Side-chain changes in a nanobody against a Dehalococcoidia NTF2 family protein

The starting design was a nanobody (VHH) modelled against a nuclear transport factor 2 family protein from a Dehalococcoidia bacterium. It sat with CDR3 against a largely helical patch and CDR2 across neighbouring strands and loops. All structures and effects here were computed rather than measured, by predicting each complex and comparing interface scores.

Target: MATETASPTTLDTLIEERDITRVLMLYARAIDRIDPELLKSCFHPDAVLRYGDDTTPEAFAANAPNGLGAYRFTQHRVGNVIIDIEGDFAWCESYCLARHRIPSGEGKVDVDFLWGGRYVDRFERRNGEWRILRRTVVHDYTRYDPVTETWPGAPAFTQGQHSTDDIVYQR

Starting design: QLQLVESGGGLVQAGGSMRLSCAASRNTLGDIVGWHRQAPGKQRELVAKILYERTEYADSVKGRFTISRDNTKNTVYLQMNSLKVEDTAVYYCAANDALPFSEYWGQGTQVTVSS

The two are predicted to dock like this:
Amino acid sequence: MATETASPTTLDTLIEERDITRVLMLYARAIDRIDPELLKSCFHPDAVLRYGDDTTPEAFAANAPNGLGAYRFTQHRVGNVIIDIEGDFAWCESYCLARHRIPSGEGKVDVDFLWGGRYVDRFERRNGEWRILRRTVVHDYTRYDPVTETWPGAPAFTQGQHSTDDIVYQR
Amino acid sequence: QLQLVESGGGLVQAGGSMRLSCAASRNTLGDIVGWHRQAPGKQRELVAKILYERTEYADSVKGRFTISRDNTKNTVYLQMNSLKVEDTAVYYCAANDALPFSEYWGQGTQVTVSS
Repeated sequence: MATETASPTTLDTLIEERDITRVLMLYARAIDRIDPELLKSCFHPDAVLRYGDDTTPEAFAANAPNGLGAYRFTQHRVGNVIIDIEGDFAWCESYCLARHRIPSGEGKVDVDFLWGGRYVDRFERRNGEWRILRRTVVHDYTRYDPVTETWPGAPAFTQGQHSTDDIVYQR
Repeated sequence: QLQLVESGGGLVQAGGSMRLSCAASRNTLGDIVGWHRQAPGKQRELVAKILYERTEYADSVKGRFTISRDNTKNTVYLQMNSLKVEDTAVYYCAANDALPFSEYWGQGTQVTVSS
């Protein structure tokens, strides 16, 4: 006997999943460019964010510049996204690999702090817009990696900015 | 929710030393911990911070103040040497977690340096 484990995909379902996925991508941009307004826009104002302790989108966004500014850069990779839509709600699991470069001091090399984990999110659609209503951060692992080598060709490229001065904001 | 409690403040003569402590209410301090101070009528300023094994200091305190942490006690210290009258302020401990970027503050402890 065949069992149905997922509802048939429709065009509307694909559009909703794309919109939800874009919120996850904009979250990563907001963190990596230290963009508090974009970061706050990923959440409903009444959302609860469980990053160990519970916090609010407003507090989270207000604190992000201080926390993120300590690193030379961060890079959040969000993927392996599973979305289950039920009306105006969606349950989402995504994976995150986040790299944070800790600046060197006194003749030491920089150290990359790597975090691997998942975002277990409940989304809600309000007035045609999907945003995160509840996020639980699930921790899987961390690692500290000394930066023992840098690529000498890198200065010839456009440099990423850990700010809204990044080229992604230039149209 | 993480709560931070400062201790060790008080009155000290110029040239003296004092050690401030900041203890966490649970078994973690967060990834970024620092000391800030606010003198009357002035804006709060960063004094020292520690991230992993990295320390940073305000220019006005370099060579005189030392920040350190003991993760087994969930405590951060600020050793203040060669104190000056201009170091008089309320000193606040602050912590941020890298993931939630939540900022937690202690109640503050008064440090008064007399000439």

Numbering runs sequentially along each chain, without an antibody scheme. In CDR3, F101 nestled among target I31, F60, N63, A64, G67 and L68, while binder A98, L99 and P100 met the target aromatics Y71, W115, Y51 and F60. In CDR2, L51 and Y52 shared target I102, and binder R54 reached target P103. CDR1 placed I32 on target G67 and A70, and binder L2, R26 and Y104 made polar contacts with target D53.

Each step was compared with the parent sequence, meaning the best design up to that point, and only superior variants were carried forward.

Step 1. I32H in CDR1 scored about level with the parent sequence. Isoleucine had rested on target G67 and A70, whereas histidine lay against A70 and Y71. Other contacts shifted too, including loss of the salt bridge from binder R26 to target D53, with no net cost.

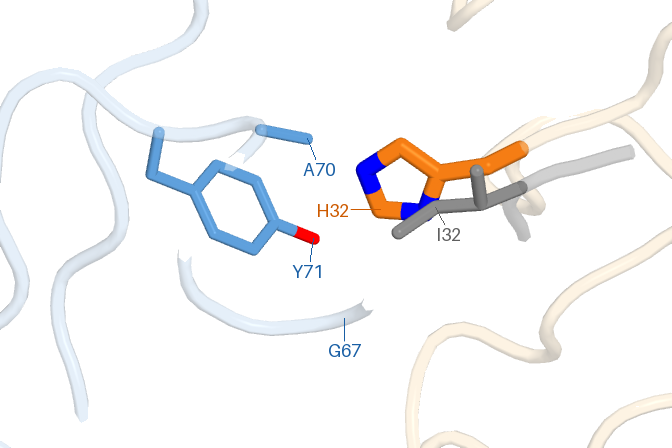
I32H with the old side chain in gray, the new one in orange, and target G67, A70 and Y71 in blue. Each close-up shows one of several predicted models, with close polar atoms joined by dashes; a bond that most other predictions lack is treated as absent in the text.

Step 2. R26K in CDR1 was inferior by the score. Arginine had paired with target D53, but the lysine variant could not be placed reliably. Keeping the positive charge was evidently insufficient, though there were no dependable contacts to show why.

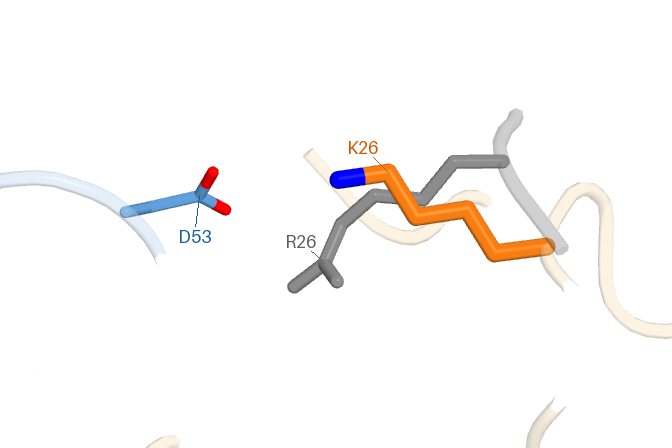
R26K beside target D53.

Step 3. R54H in CDR2 was far superior by the score and became the parent sequence. Histidine kept both the packing against target P103 and the hydrogen bond to its backbone, while letting go of target S104. A compact, mostly neutral ring may suit this loop better than a long, flexible cation, but the contacts hardly explained so large a gain. Binder R26 again lost its salt bridge, suggesting that the pairing was dispensable.

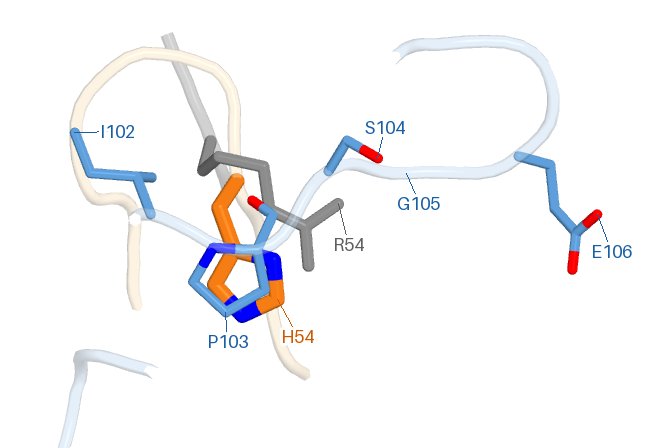
R54H with target I102, P103, S104, G105 and E106.

Step 4. P100S in CDR3 gave a superior score and was kept. Proline had touched target Y51, T55 and F60, and serine retained only Y51. However, binder F101 regained target I31 and its backbone hydrogen bond to target N63, and binder Y104 bonded to target D53, all as in the starting design. Removing proline's backbone constraint may have let its neighbours settle better.

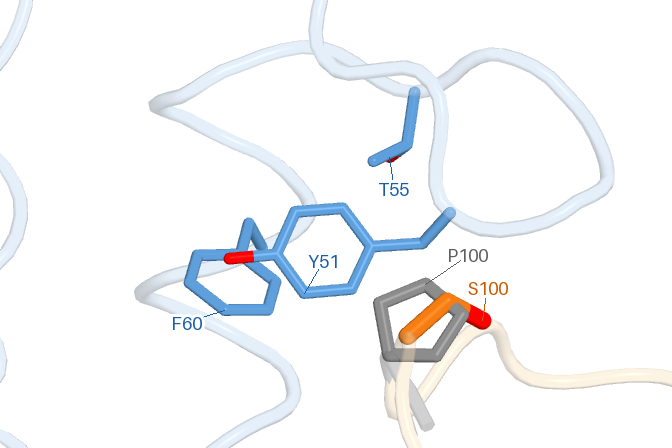
P100S near target Y51, T55 and F60.

Step 5. S102N in CDR3 left the score essentially unchanged. Serine had only grazed target T55 and N63, while asparagine hydrogen-bonded to target T55 and the backbone of target D54. Such bonds replace ones made with water, which may be why they brought no advantage.

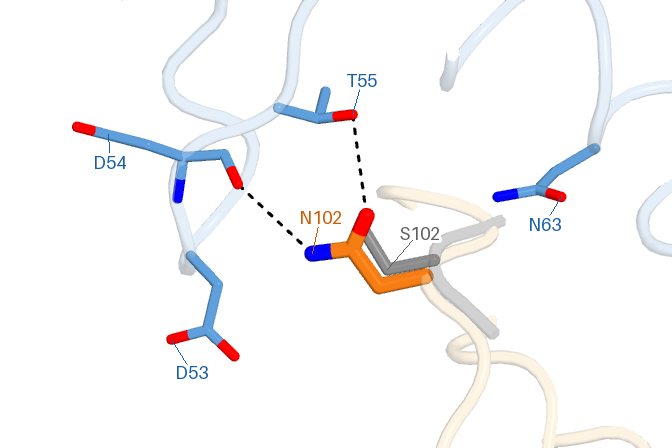
S102N with target D53, D54, T55 and N63.

Step 6. L29N/Y52P, spanning CDR1 and CDR2, was far inferior by the score. Tyrosine had covered target I102, V111 and Y144, but proline reached only Y144. Asparagine lost the faint contact that leucine had made with that same residue, and binder F101 lost its backbone hydrogen bond. Stripping an aromatic ring from the hydrophobic strand surface seemed the likelier cause, although neither change was tested alone.

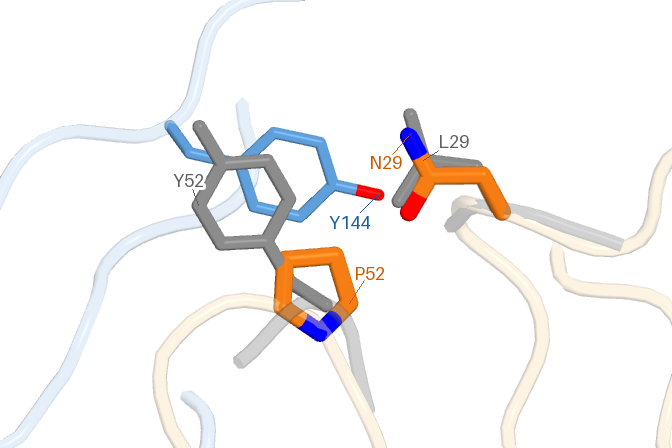
L29N/Y52P near target Y144, with the old binder laid onto the new pose.

Step 7. H54A/N96V, in CDR2 and CDR3, roughly tied with the parent sequence. Alanine gave up histidine's packing on target I102 and P103 and its bond to the P103 backbone. Valine, like the asparagine before it, only skimmed target G67. Unless the changes offset each other, this suggested that step 3 owed more to removing arginine than to adding histidine.

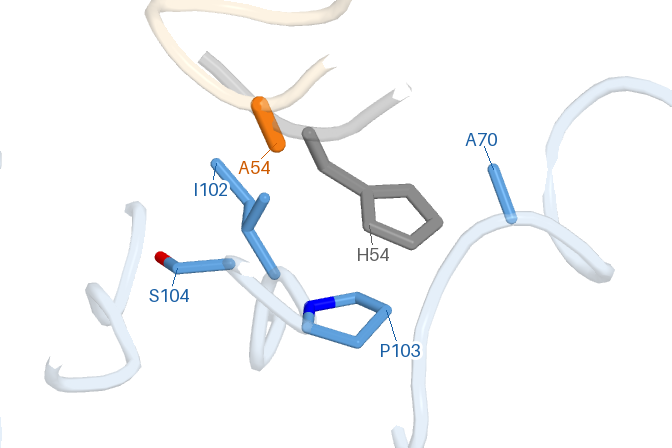
H54A with target A70, I102, P103 and S104.

Step 8. F101W in CDR3 made no real difference to the score. Tryptophan touched the same six target residues as phenylalanine, though the backbone hydrogen bond to target N63 disappeared. The helical pocket apparently had room for a larger ring without rewarding it.

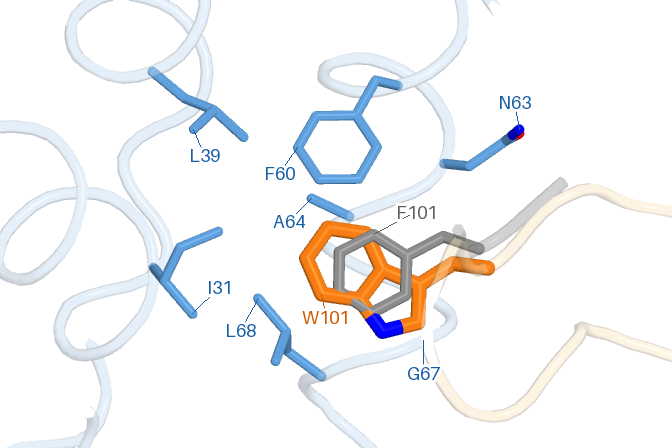
F101W among target I31, L39, F60, N63, A64, G67 and L68.

Step 9. With Y52D/F101L, in CDR2 and CDR3, the score was far inferior. Aspartate scarcely reached target I102 and abandoned V111 and Y144, while leucine stayed in the helical pocket but no longer packed against target I31 or N63. Binder H54 also lost its hydrogen bond. A short carboxylate is a poor cover for a hydrophobic surface, so the loss of binder Y52 was again suspect, though leucine may have contributed.

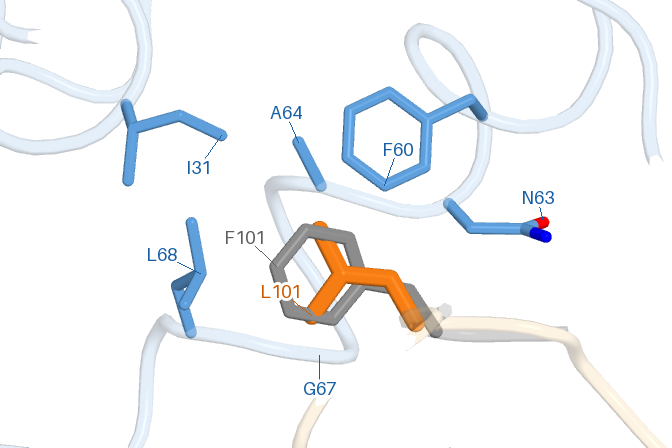
F101L among target I31, F60, N63, A64, G67 and L68.

Step 10. L51M in CDR2 scored on a par with the parent sequence. Methionine preserved leucine's contacts with target Y71 and I102 and added A70. Either medium-sized hydrophobic side chain seemed adequate at this junction of loop and strand.

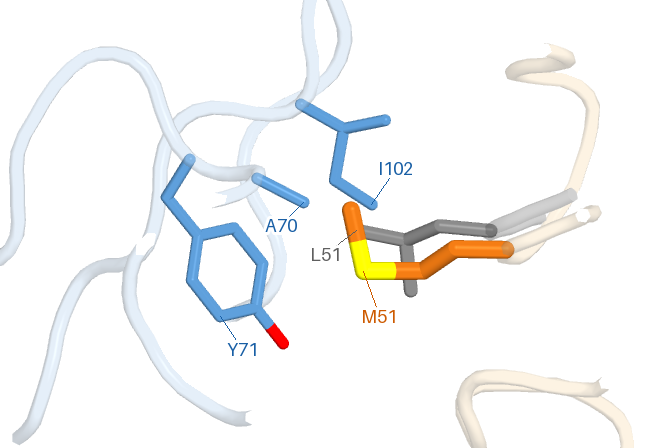
L51M against target A70, Y71 and I102.

Step 11. G30R in CDR1 came out inferior by the score. Glycine had lain just within reach of target Y71 and Y144, and arginine extended onto target F113. Binder E103 also gained a hydrogen bond to target N66. These additions may have been outweighed by placing bulk and charge beside aromatic residues, or by losing glycine's backbone freedom.

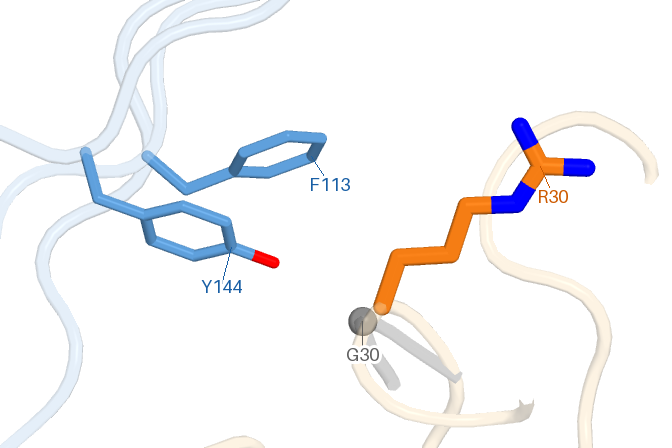
G30R near target F113 and Y144.

Step 12. L29F in CDR1 was neither superior nor inferior by the score. Phenylalanine turned leucine's glancing contact with target Y144 into proper packing, but extra hydrophobic contact at this edge appeared to count for little.

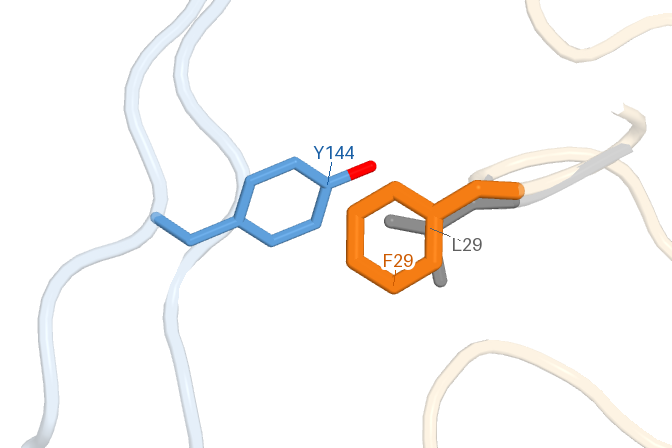
L29F beside target Y144.

Step 13. G30D/L51W, in CDR1 and CDR2, produced a far inferior score. Aspartate hydrogen-bonded to target Y144, and tryptophan kept target I102 while trading Y71 for A70 and P103. Meanwhile, binder Y52 came off target I102 and binder I32 came off target G67. The large indole may have displaced its neighbours, but its effect could not be separated from the loss of glycine.

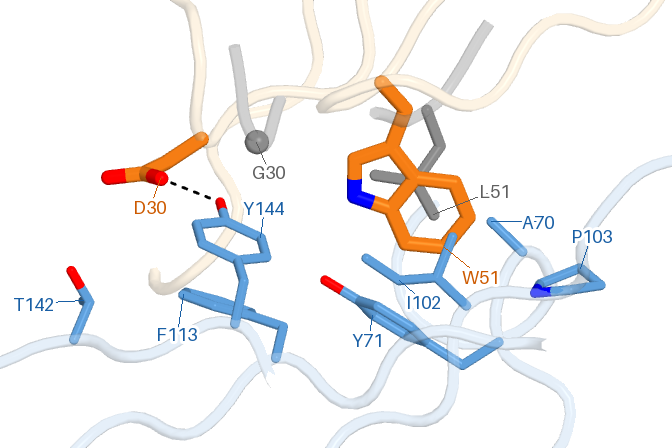
G30D/L51W with target A70, Y71, I102, P103, F113, T142 and Y144.

Step 14. G30L/L99M, in CDR1 and CDR3, was inferior to the parent sequence by the score. The new leucine lay against target F113 and Y144, and methionine simply took over the contact with target W115. Variants with a basic, acidic or hydrophobic residue at binder position 30 had now all fallen behind. That pointed to a need for glycine's size or flexibility, although only G30R isolated the position.

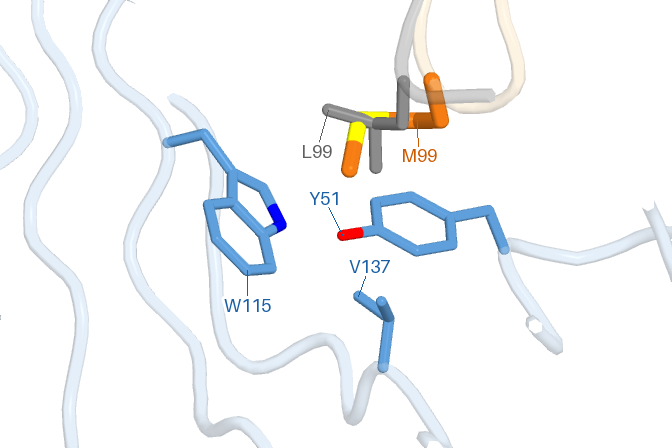
L99M with target Y51, W115 and V137.

Step 15. L29K/D97L, in CDR1 and CDR3, was superior by the score and became the parent sequence. Lysine only brushed target Y144, as leucine had. Binder D97 had made no consistent contact, and its replacement just reached target D53. Elsewhere, binder N96 gained a hydrogen bond to the backbone of target N63, binder E103 packed against that residue, and binder L51 picked up target A70. Less negative charge near an acidic target loop may have helped, but neither change could be credited individually.

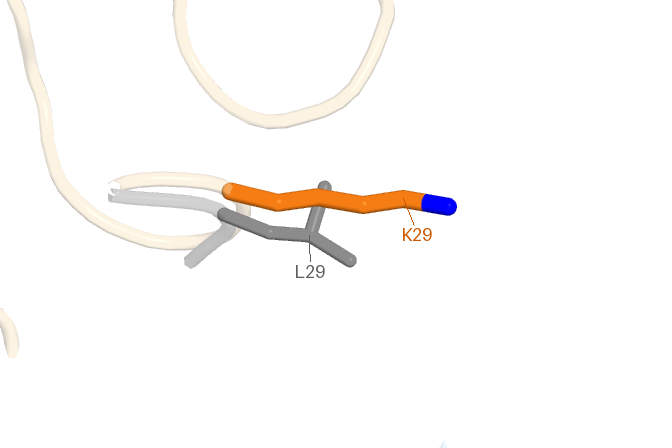
L29K, with no target residue close enough to be drawn.

Step 16. F101M in CDR3 held the score about where it was. Methionine lost target I31 but kept the other five pocket contacts and the backbone hydrogen bond to target N63. A long hydrophobic side chain could apparently stand in for the aromatic ring.

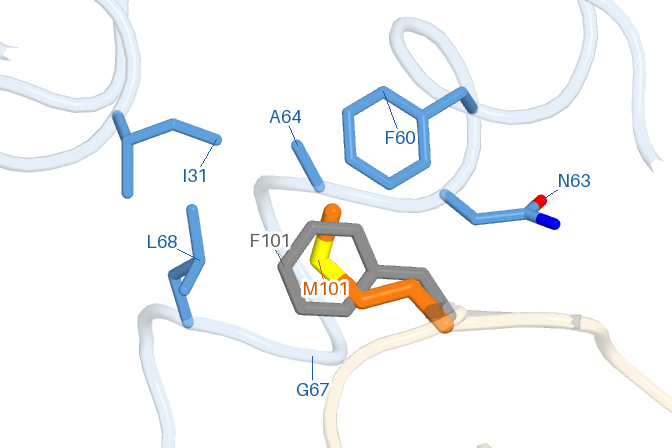
F101M among target I31, F60, N63, A64, G67 and L68.

Step 17. E53Q in CDR2 scored much like the parent sequence. Glutamate's salt bridge with target K108 gave way to packing on target S104 and a hydrogen bond to the backbone of target V109, while binder H54 lost its bond to target P103. This loop seemed to accept either polar arrangement.

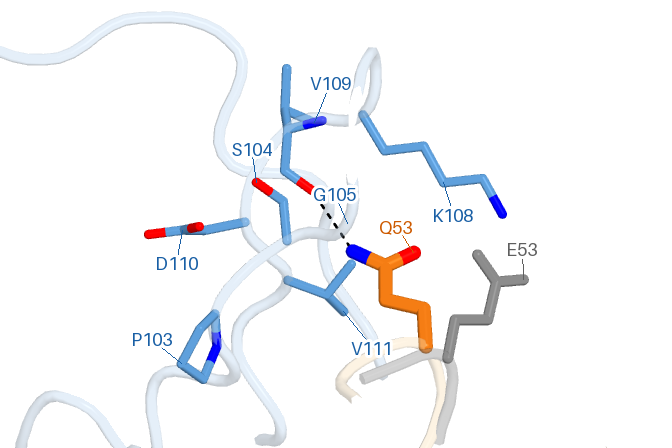
E53Q with target P103, S104, G105, K108, V109, D110 and V111.

The best design overall came from step 15 and carried L29K/R54H/D97L/P100S. It was far superior to the starting design by the score, and its interface was predicted with confidence.

Final design: QLQLVESGGGLVQAGGSMRLSCAASRNTKGDIVGWHRQAPGKQRELVAKILYEHTEYADSVKGRFTISRDNTKNTVYLQMNSLKVEDTAVYYCAANLALSFSEYWGQGTQVTVSS

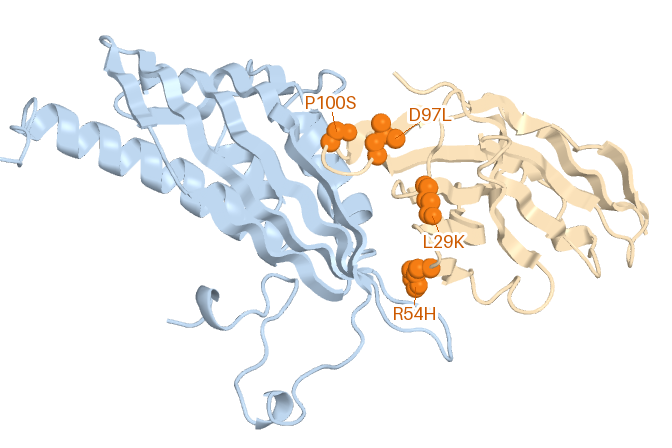
The whole final complex, with the target in pale blue, the binder in pale orange, and side chains that differ from the start as orange spheres.

Against this target, the predictions favored a binder that covered two hydrophobic areas. The helical pocket took a large nonpolar side chain at binder position 101, with phenylalanine, tryptophan and methionine faring alike. The strand surface at target I102, V111 and Y144 appeared to need the ring of binder Y52, supported by leucine or methionine at position 51. Binder L99 on target W115, along with hydrogen bonds to target D53, N63, N66 and P103, rounded out the modelled interface.

Elsewhere on the binder, the predictions preferred glycine at 30, serine over proline at 100, histidine over arginine at 54, and K29 together with L97. They disfavored lysine at 26 and, most strongly, the paired changes that removed Y52 or combined D30 with W51. Extra hydrogen bonds or packing at the rim did not by themselves improve predicted binding.